# Side-chain swaps in a minibinder for a YceI-like protein

The target is a lipid/polyisoprenoid-binding YceI-like domain-containing protein: MKKLILSLAVIAIALTSCKSEKKVEAKEEVKVEQKVTNPIDSYNVNVAESTVTWKGAHPVGEGHNGTITIEKGLFDVEGGVLKAGEFTLDMKTISCSDLEGKKKAGLEGHLKNEDFFNVEKFPSSKFVVASSEVKDGKLHITGNLTIKDVTKSITIPATLTENGNDVTLKSEVFGVDRTDFGVKYGSGKFFDNLKNKAINDVIEFSFDIKARK

The starting minibinder has 92 residues: GITAEELAELFELIMEYDDVDAAEIFVKAAKDFSKEEINKVVNEYLKENELDYTLDLKSVSDDKVIFKFTDKNGKKGVFKIYKGGNAGPVPE

Predicted starting complex, target first:
């Protein structure tokens, strides 16, 4: 009875935690009408002060988390929204923060290998802003995300804070279904009964971008 | 050399815990076993643990062991064991 009650409570808590995640829908690539037209007048991302975080999860238990370095980024702001922008992630820098030693090296190697991000062939991921709008006090940025050789459009909820020539562009946590980009390792969509070898299809991301004109 | 029983224990550690040291030893030792011996080891584990897919050895290299994966519904993939510890299927 105690073990059954604890199991039900754990399941309920896990389900409640999962409801706070925001999975974004990956849609067909959209047309980008405005590109960065004058880099001198654009906000330039400070790569050293900016972060991109990822979190992968198992269906049961804890996943792993880490970072990816932004290689470069430029964006234009007008009237409190992004009018244009492009951001390049250096996938060679993908790192695990919650493991050490051989386990860290092993996971990072796996994330970079042909079964996951295949970084030797696809060393960069890219996000190109198509549009953005303010809804209910939050910025919603729609753009084309390229991971490996697949491009899909997504919409990311974020906050833009301007202070003179400085801006901070910070996202909420958002989930991306890796299988929409051809990352199918251990996916329950393609294989039944994987048990402890199953990996959640949704990878959570967030970013905190510092930029300056 | 290690025995077939020791190879089975390594596979169990790989499958249950993603054990990096076990994976390294398994990949290194796999060259010393026949396809039939390796297939017996991995498929006996799958049967004992009520995993209803099968593995059929495809290749052994310095950094990984690759199996053909077939599930009970006939879906096919490749199951890889990397020296770095990660083991699992990818669709064809």
């Amino acid at each position: 009875m105690k073990k059954l009650i604890l199991s039900l409570a754990v399941i309920a808590i896990a389900l409640t935690s999962c409801k706070s995640e925001k999975k974004v829908e990956a849609k067909e690539e959209v047309k980008v009408e405005q590109k960065v037209t004058n880099p001198i007048d654009s906000y330039n991302v400070n790569v050293a002060e900016s972060t991109v975080t990822w979190k992968g999860a198992h269906p049961v238990g804890e996943g792993h988390n880490g970072t990816i370095t932004i290689e470069k980024g430029l964006f234009d702001v007008e009237g409190g929204v992004l009018k244009a922008g492009e951001f390049t992630l250096d996938m060679k820098t993908i790192s695990c923060s919650d493991l050490e030693g051989k386990k860290k090296a092993g996971l990072e190697g796996h994330l970079k290998n042909e079964d996951f991000f295949n970084v030797e062939k696809f060393p960069s991921s890219k996000f190109v802003v198509a549009s953005s709008e303010v809804k209910d006090g939050k910025l919603h940025i729609t753009g084309n995300l390229t991971i490996k050789d697949v491009t899909k459009s997504i919409t990311i909820p974020a906050t833009l804070t301007e202070n003179g020539n400085d801006v901070t562009l910070k996202s909420e946590v958002f989930g991306v279904d890796r299988t929409d980009f051809g990352v199918k390792y251990g996916s329950g969509k393609f294989f039944d009964n994987l048990k402890n070898k199953a990996i959640n299809d949704v990878i959570e991301f967030s970013f905190d971008i510092k930029a300056r004109k | 050399g290690i025995t077939a029983e020791e190879l089975a224990e390594l596979f169990e550690l790989i499958m249950e815990y993603d054990d990096v040291d076990a994976a390294e030893i398994f990949v290194k030792a796999a060259k010393d076993f026949s396809k039939e011996e390796i297939n017996k080891v991995v498929n006996e584990y799958l049967k004992e643990n009520e995993l209803d897919y099968t593995l059929d050895l495809k290749s052994v290299s310095d950094d990984k062991v690759i199996f053909k994966f077939t599930d009970k519904n006939g879906k096919k993939g490749v199951f890889k064991i990397y020296k770095g510890g990660n083991a699992g299927p990818v669709p064809e």

The target site comprises a helical stretch (K102 to H110), a polar loop (N113 to D115) and a longer loop (K184 to K197) mixing aromatic and charged residues. Residues numbered above 100 always belong to the target. Each variant is compared with the template, the best design so far. All structures and outcomes here are model predictions, not experimental results.

## 1. Position 88

Does G to P at position 88 make the binder–target association less stable?

Yes, it is predicted to be far less stable. Binder G88, in the fourth strand, forms a backbone hydrogen bond with target Y185, whereas the variant cannot be placed reliably. Proline restricts the backbone and lacks an amide hydrogen, either of which could disrupt this pairing. The template stays.

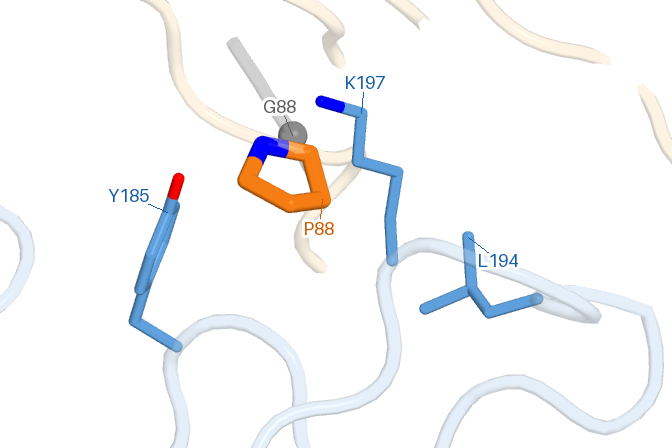
G to P at position 88 near target Y185, L194 and K197, with the old side chain gray, the new one orange and target residues blue. These views use one predicted model apiece and draw its polar contacts as dashes; the text goes by what most predictions agree on, which may be fewer bonds.

## 2. Positions 50 and 86

True or false: the variant with E to D at position 50 and N to Q at position 86 binds less tightly than the template.

False; it is predicted to bind more tightly. Binder loop residue 50 keeps its backbone hydrogen bond to target N193. In the fourth strand, the longer Q86 still rests against target H110 and now leans on G106, where asparagine made a hydrogen bond. Extra reach may help, but neither swap is isolated. Both enter the template.

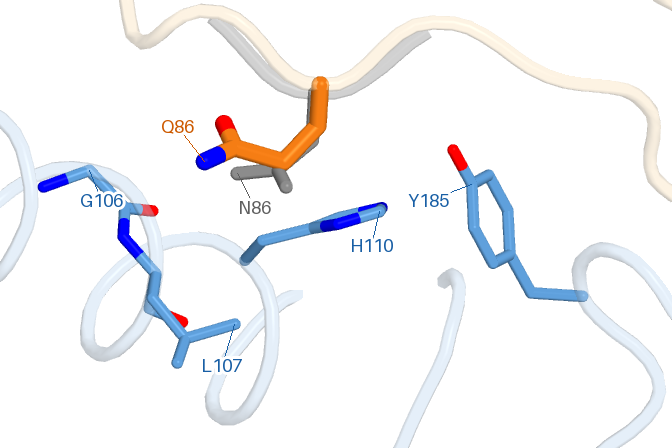
N to Q at position 86, with target G106, L107, H110 and Y185.

## 3. Position 88

Does G to H at position 88 make a better or a worse binder?

A worse one, by prediction. Histidine keeps the bond to target Y185, presses against Y185, K197 and I199, and hydrogen-bonds to the K197 backbone. Binder D71 and K75 also reach F191, but Y82 loses its packing against H110 and D115, and Q86 against G106. As with proline, the likely lesson is that this spot suits glycine's small size and flexibility. G88 stays.

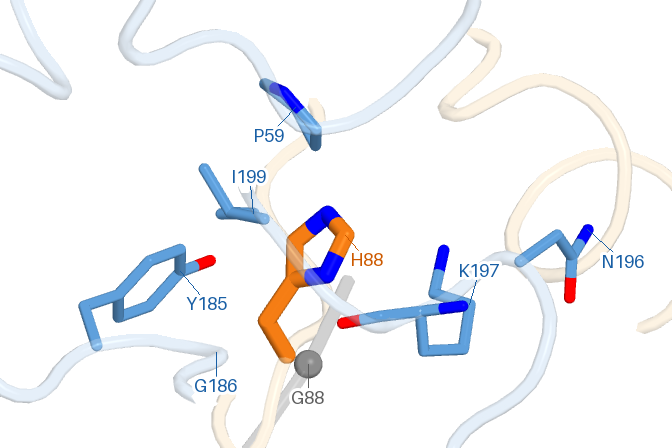
G to H at position 88, with target Y185, G186, K197 and I199.

## 4. Position 69

Does F to Q at position 69 make the association less stable?

No, the modelled association becomes more stable. Binder F69, in the second strand, lies against target F191, which glutamine only grazes. Binder Q86 also loses packing against G106, and A87 its backbone bond to K197. These losses do not explain the gain, but the aromatic pairing appears dispensable. Q69 is carried forward.

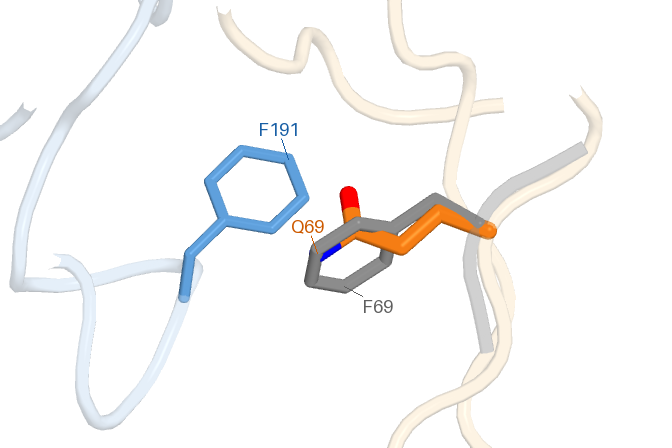
F to Q at position 69, with target F191.

## 5. Positions 51 and 89

True or false: the variant with L to I at position 51 and P to I at position 89 binds less tightly.

True, predicted binding is much weaker. Binder loop residue 51 keeps touching target K195 but lets go of N193. I89 retains proline's backbone bond to G186 and its contact with F191 and L194, while binder P91 loses F190. Proline may hold the strand in a shape that isoleucine cannot, though either swap could be responsible. Neither is kept.

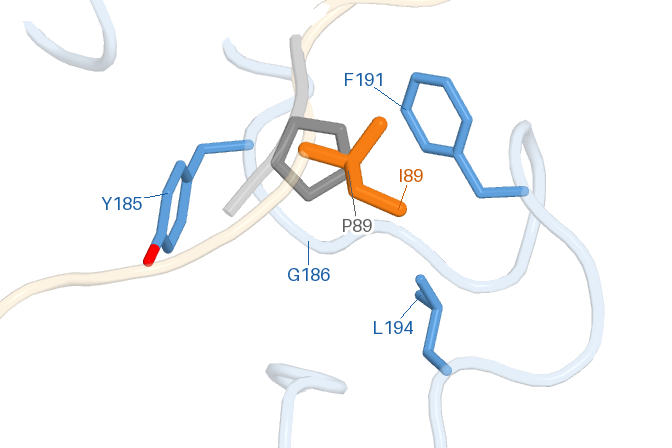
P to I at position 89, with target Y185, G186, F191 and L194.

## 6. Positions 9 and 86

Do E to K at position 9 and Q to L at position 86 make a better or a worse binder?

A far worse one, in the model. Position 9, in the first helix, has no lasting target contact either way. In this template Q86 hydrogen-bonds to the target's G106 backbone, which leucine's side chain cannot do, although it still meets H110. Binder A87 regains its K197 bond, but V20 loses K103, Y82 loses H110, and E24 loses its salt bridge to K102. The missing amide is a plausible, unproven cause. Both swaps are dropped.

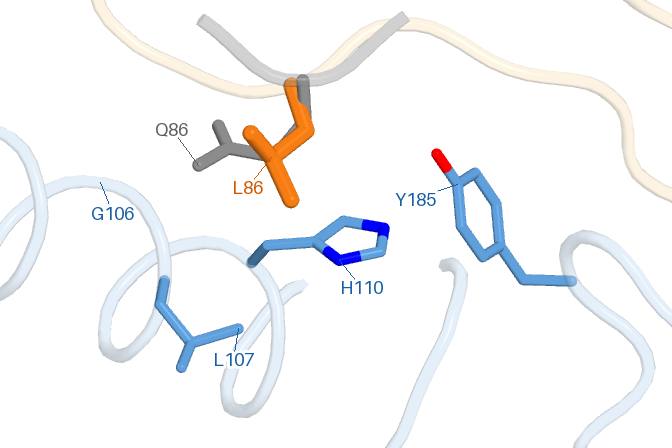
Q to L at position 86, with target G106, L107, H110 and Y185.

## 7. Positions 14 and 87

Do I to T at position 14 and A to M at position 87 make the association less stable?

Yes, the computed drop is large. Both keep their backbone bonds, 14 to target K197 and 87 to Y185. Methionine adds contact with K197, binder M15 gains a bond to it, and Q86 settles against G106. The contacts do not explain the decline, though threonine might weaken the first helix. The template is unchanged.

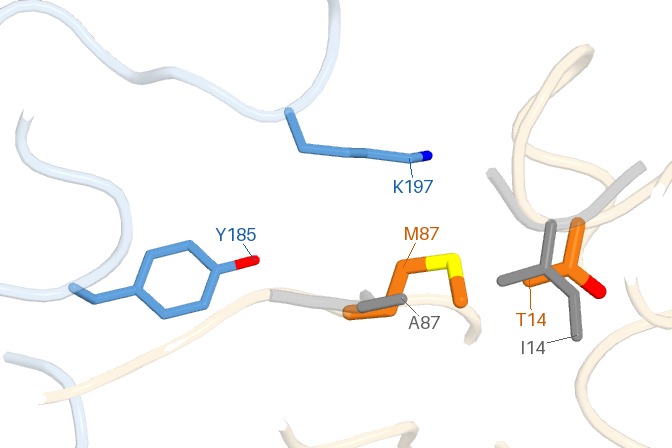
A to M at position 87 and I to T at position 14, with target Y185 and K197.

## 8. Positions 49 and 91

True or false: the variant with N to H at position 49 and P to V at position 91 binds less tightly.

True, it is expected to bind far less tightly. Binder N49, in the third helix, has a backbone bond to target K195, which histidine merely brushes. Near the binder's end, V91 keeps proline's contacts with K184 and F191 but misses F190. The bonds from binder K75 to F190 and P89 to G186 also vanish, suggesting a looser hold on the long loop. Neither swap is retained.

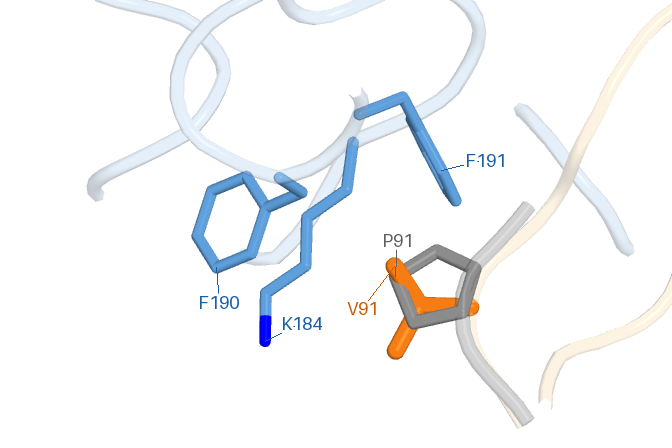
P to V at position 91, with target K184, F190 and F191.

## 9. Position 16

Does E to D at position 16 make a better or a worse binder?

Neither; the prediction stays comparable. Both acids, in the binder's first helix, only skim target N196, so side-chain length probably matters little here. The template keeps E16.

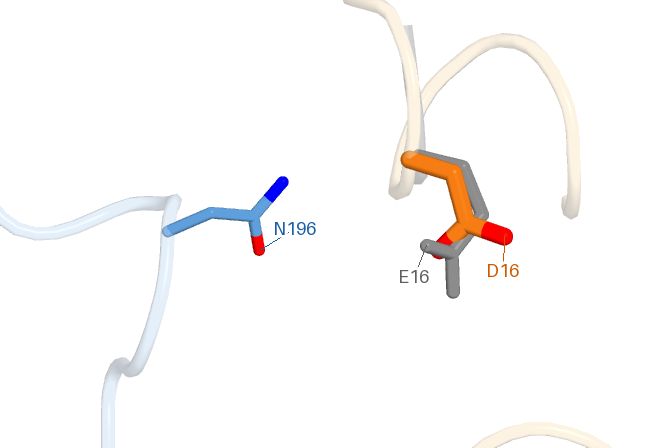
E to D at position 16, with target N196.

## 10. Positions 86 and 89

Do Q to S at position 86 and P to W at position 89 make the association less stable?

Yes, much less stable in the model. The short serine hydrogen-bonds to target H110 instead of the G106 backbone. Tryptophan keeps proline's contacts and reaches K197, but backbone bonds from binder M15 to N196 and N49 to K195 disappear. Its bulk may displace the target loop, although serine could share the blame. Both are discarded.

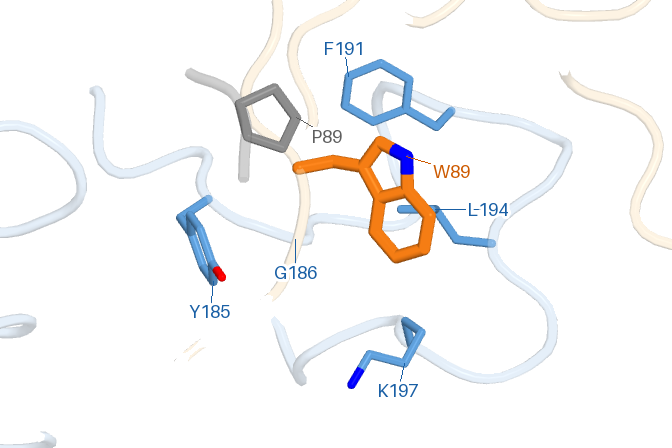
P to W at position 89, with target G186, F191, L194 and K197.

## 11. Positions 21 and 89

True or false: the variant with D to R at position 21 and P to R at position 89 binds less tightly.

True, predicted binding is far weaker, and the model settles on no dependable arrangement. Binder D21, in the second helix, forms a salt bridge with target K102, which arginine would likely repel. The other arginine puts a charge where proline meets nonpolar F191 and L194. The template stands.

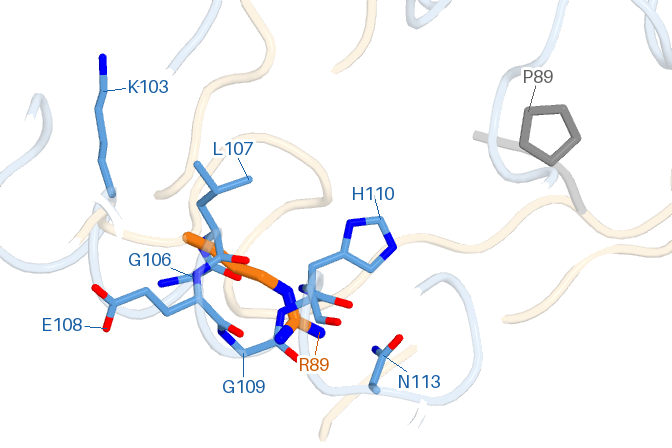
P to R at position 89, with the variant overlaid on the template's pose and target K103, G106, L107 and H110 drawn.

## 12. Positions 75 and 89

Do K to E at position 75 and P to E at position 89 make a better or a worse binder?

A much worse one by prediction, with no trustworthy placement. Binder K75, in the third strand, hydrogen-bonds to the target's F190 backbone, a donor role glutamate cannot fill. E89 would bring charge to the nonpolar patch and lose proline's rigidity. Neither swap is adopted.

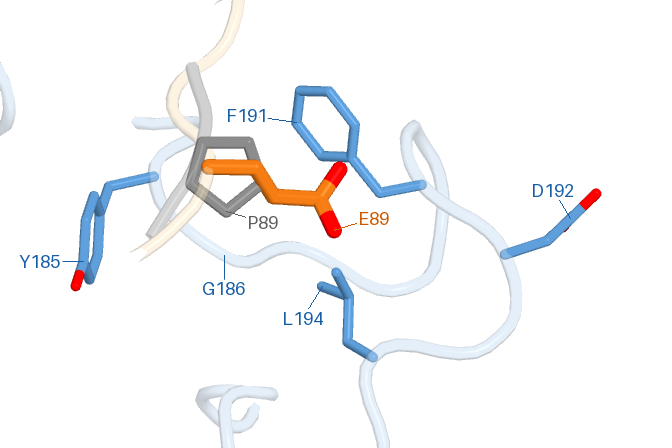
P to E at position 89, with the variant overlaid on the template's pose near target G186, F191, D192 and L194.

## 13. Positions 16 and 18

Do E to K at position 16 and D to E at position 18 make the association less stable?

No, computed stability is about the same. Position 16 still hardly reaches target N196, and binder loop residue 18 keeps its salt bridge to K197, while A87 regains its bond there. Charge probably matters more than length at 18. The template stays.

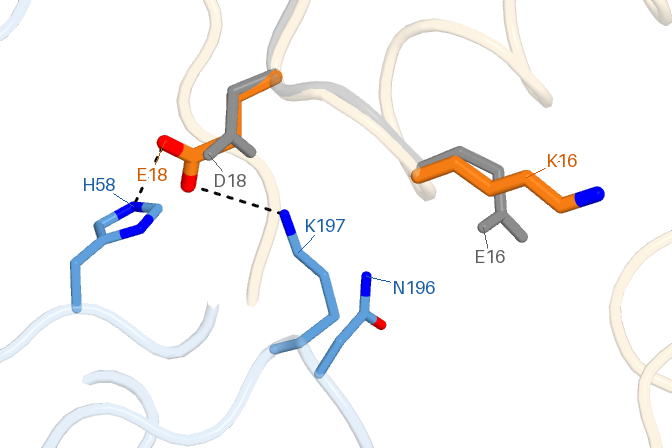
D to E at position 18 and E to K at position 16, with target N196 and K197.

## 14. Positions 89 and 90

True or false: the variant with P to M at position 89 and V to K at position 90 binds less tightly.

True, the predicted loss is large, and the binder's position becomes uncertain. In the template, P89 meets target F191 and L194, and V90 sits against D115 and Y185. Two long, flexible side chains may fit this strand poorly, but their effects cannot be separated. Both are set aside.

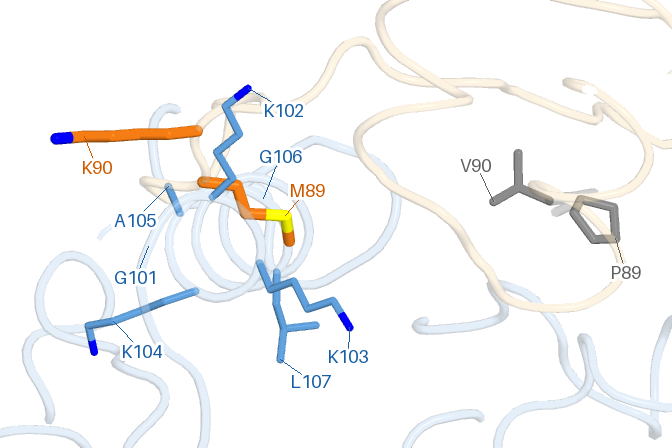
P to M at position 89 and V to K at position 90, with the variant overlaid on the template's pose and target G101 to L107 drawn.

## 15. Positions 2 and 81

Do I to V at position 2 and I to V at position 81 make a better or a worse binder?

A better one, as modelled. Neither the opening loop residue nor position 81, in the third strand, steadily touches the target before or after. Yet binder M15 gains a backbone bond to K197, and E24 nestles against K102. The smaller side chains may adjust the binder's own packing. Both join the template.

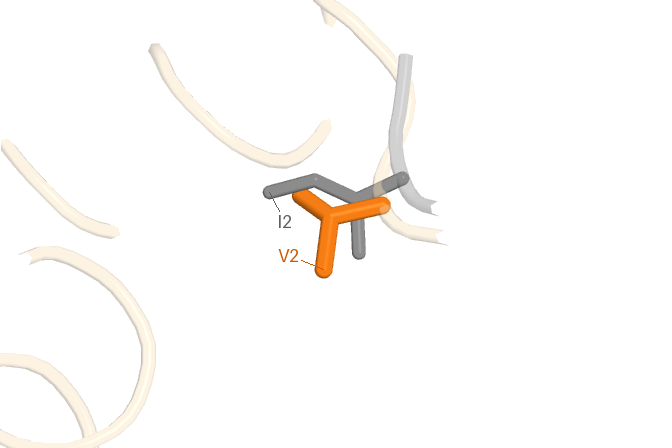
I to V at position 2, with no target residue near enough to be drawn.

## 16. Positions 80 and 87

Do K to A at position 80 and A to E at position 87 make the association less stable?

Yes, far less stable by prediction, and no convincing complex emerges. Binder K80, in the third strand, forms salt bridges with target E114 and D115 that alanine cannot make. Glutamate adds bulk and charge where A87 bonds to Y185 through its backbone. Either could be costly, and neither is kept.

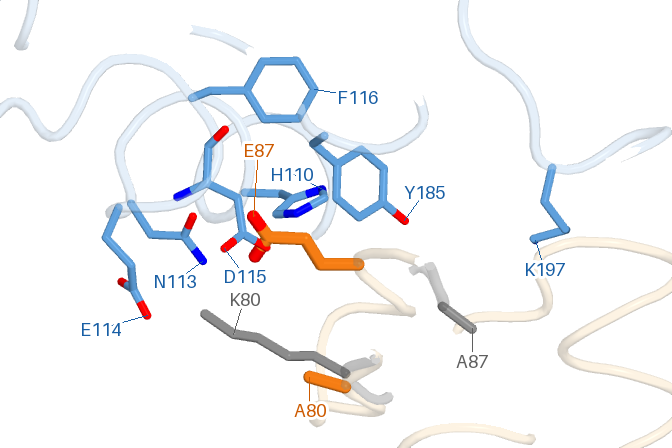
K to A at position 80 and A to E at position 87, with the variant overlaid on the template's pose near target E114, D115, Y185 and K197.

## The resulting design

The best design is variant 15: GVTAEELAELFELIMEYDDVDAAEIFVKAAKDFSKEEINKVVNEYLKENDLDYTLDLKSVSDDKVIFKQTDKNGKKGVFKVYKGGQAGPVPE

It carries V2, D50, Q69, V81 and Q86, and is predicted to bind far better than the start, with a confidently modelled interface.

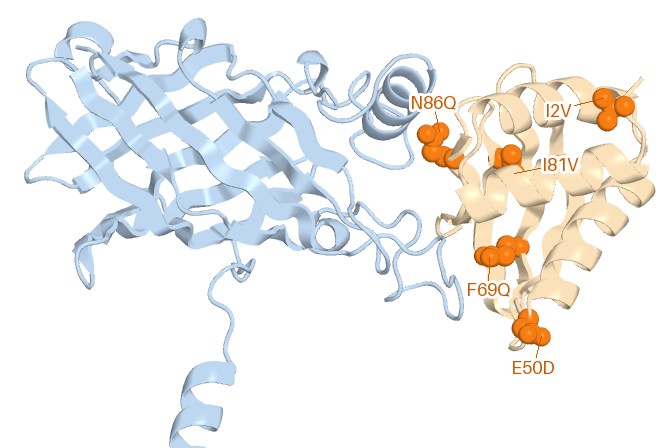
The final complex, with the target pale blue, the binder pale orange and side chains that differ from the start as orange spheres.

## What this target wants

The predictions favor a compact fourth strand: A87, G88 and P89 make backbone bonds to target Y185 and G186, while P89, V90 and P91 cover Y185, F190, F191 and L194. Glycine at 88 has the most direct support. Every variant replacing P89 fares far worse, though each carries a second swap.

Around this strand, the models favor glutamine at 86 beside G106 and H110, and glutamine over phenylalanine at 69. They retain acids at 18, 21 and 24 facing target K197 and K102, and lysine at 80 facing E114 and D115. Binder Y82 hydrogen-bonds to N113 and D115, while K75 and residues 49 to 52 hold the long loop. Position 16 appears tolerant.

The predictions argue against enlarging residues 87 to 90, replacing the prolines or removing complementary charges. Added contacts alone do not ensure a better predicted binder, and small swaps away from the interface can help.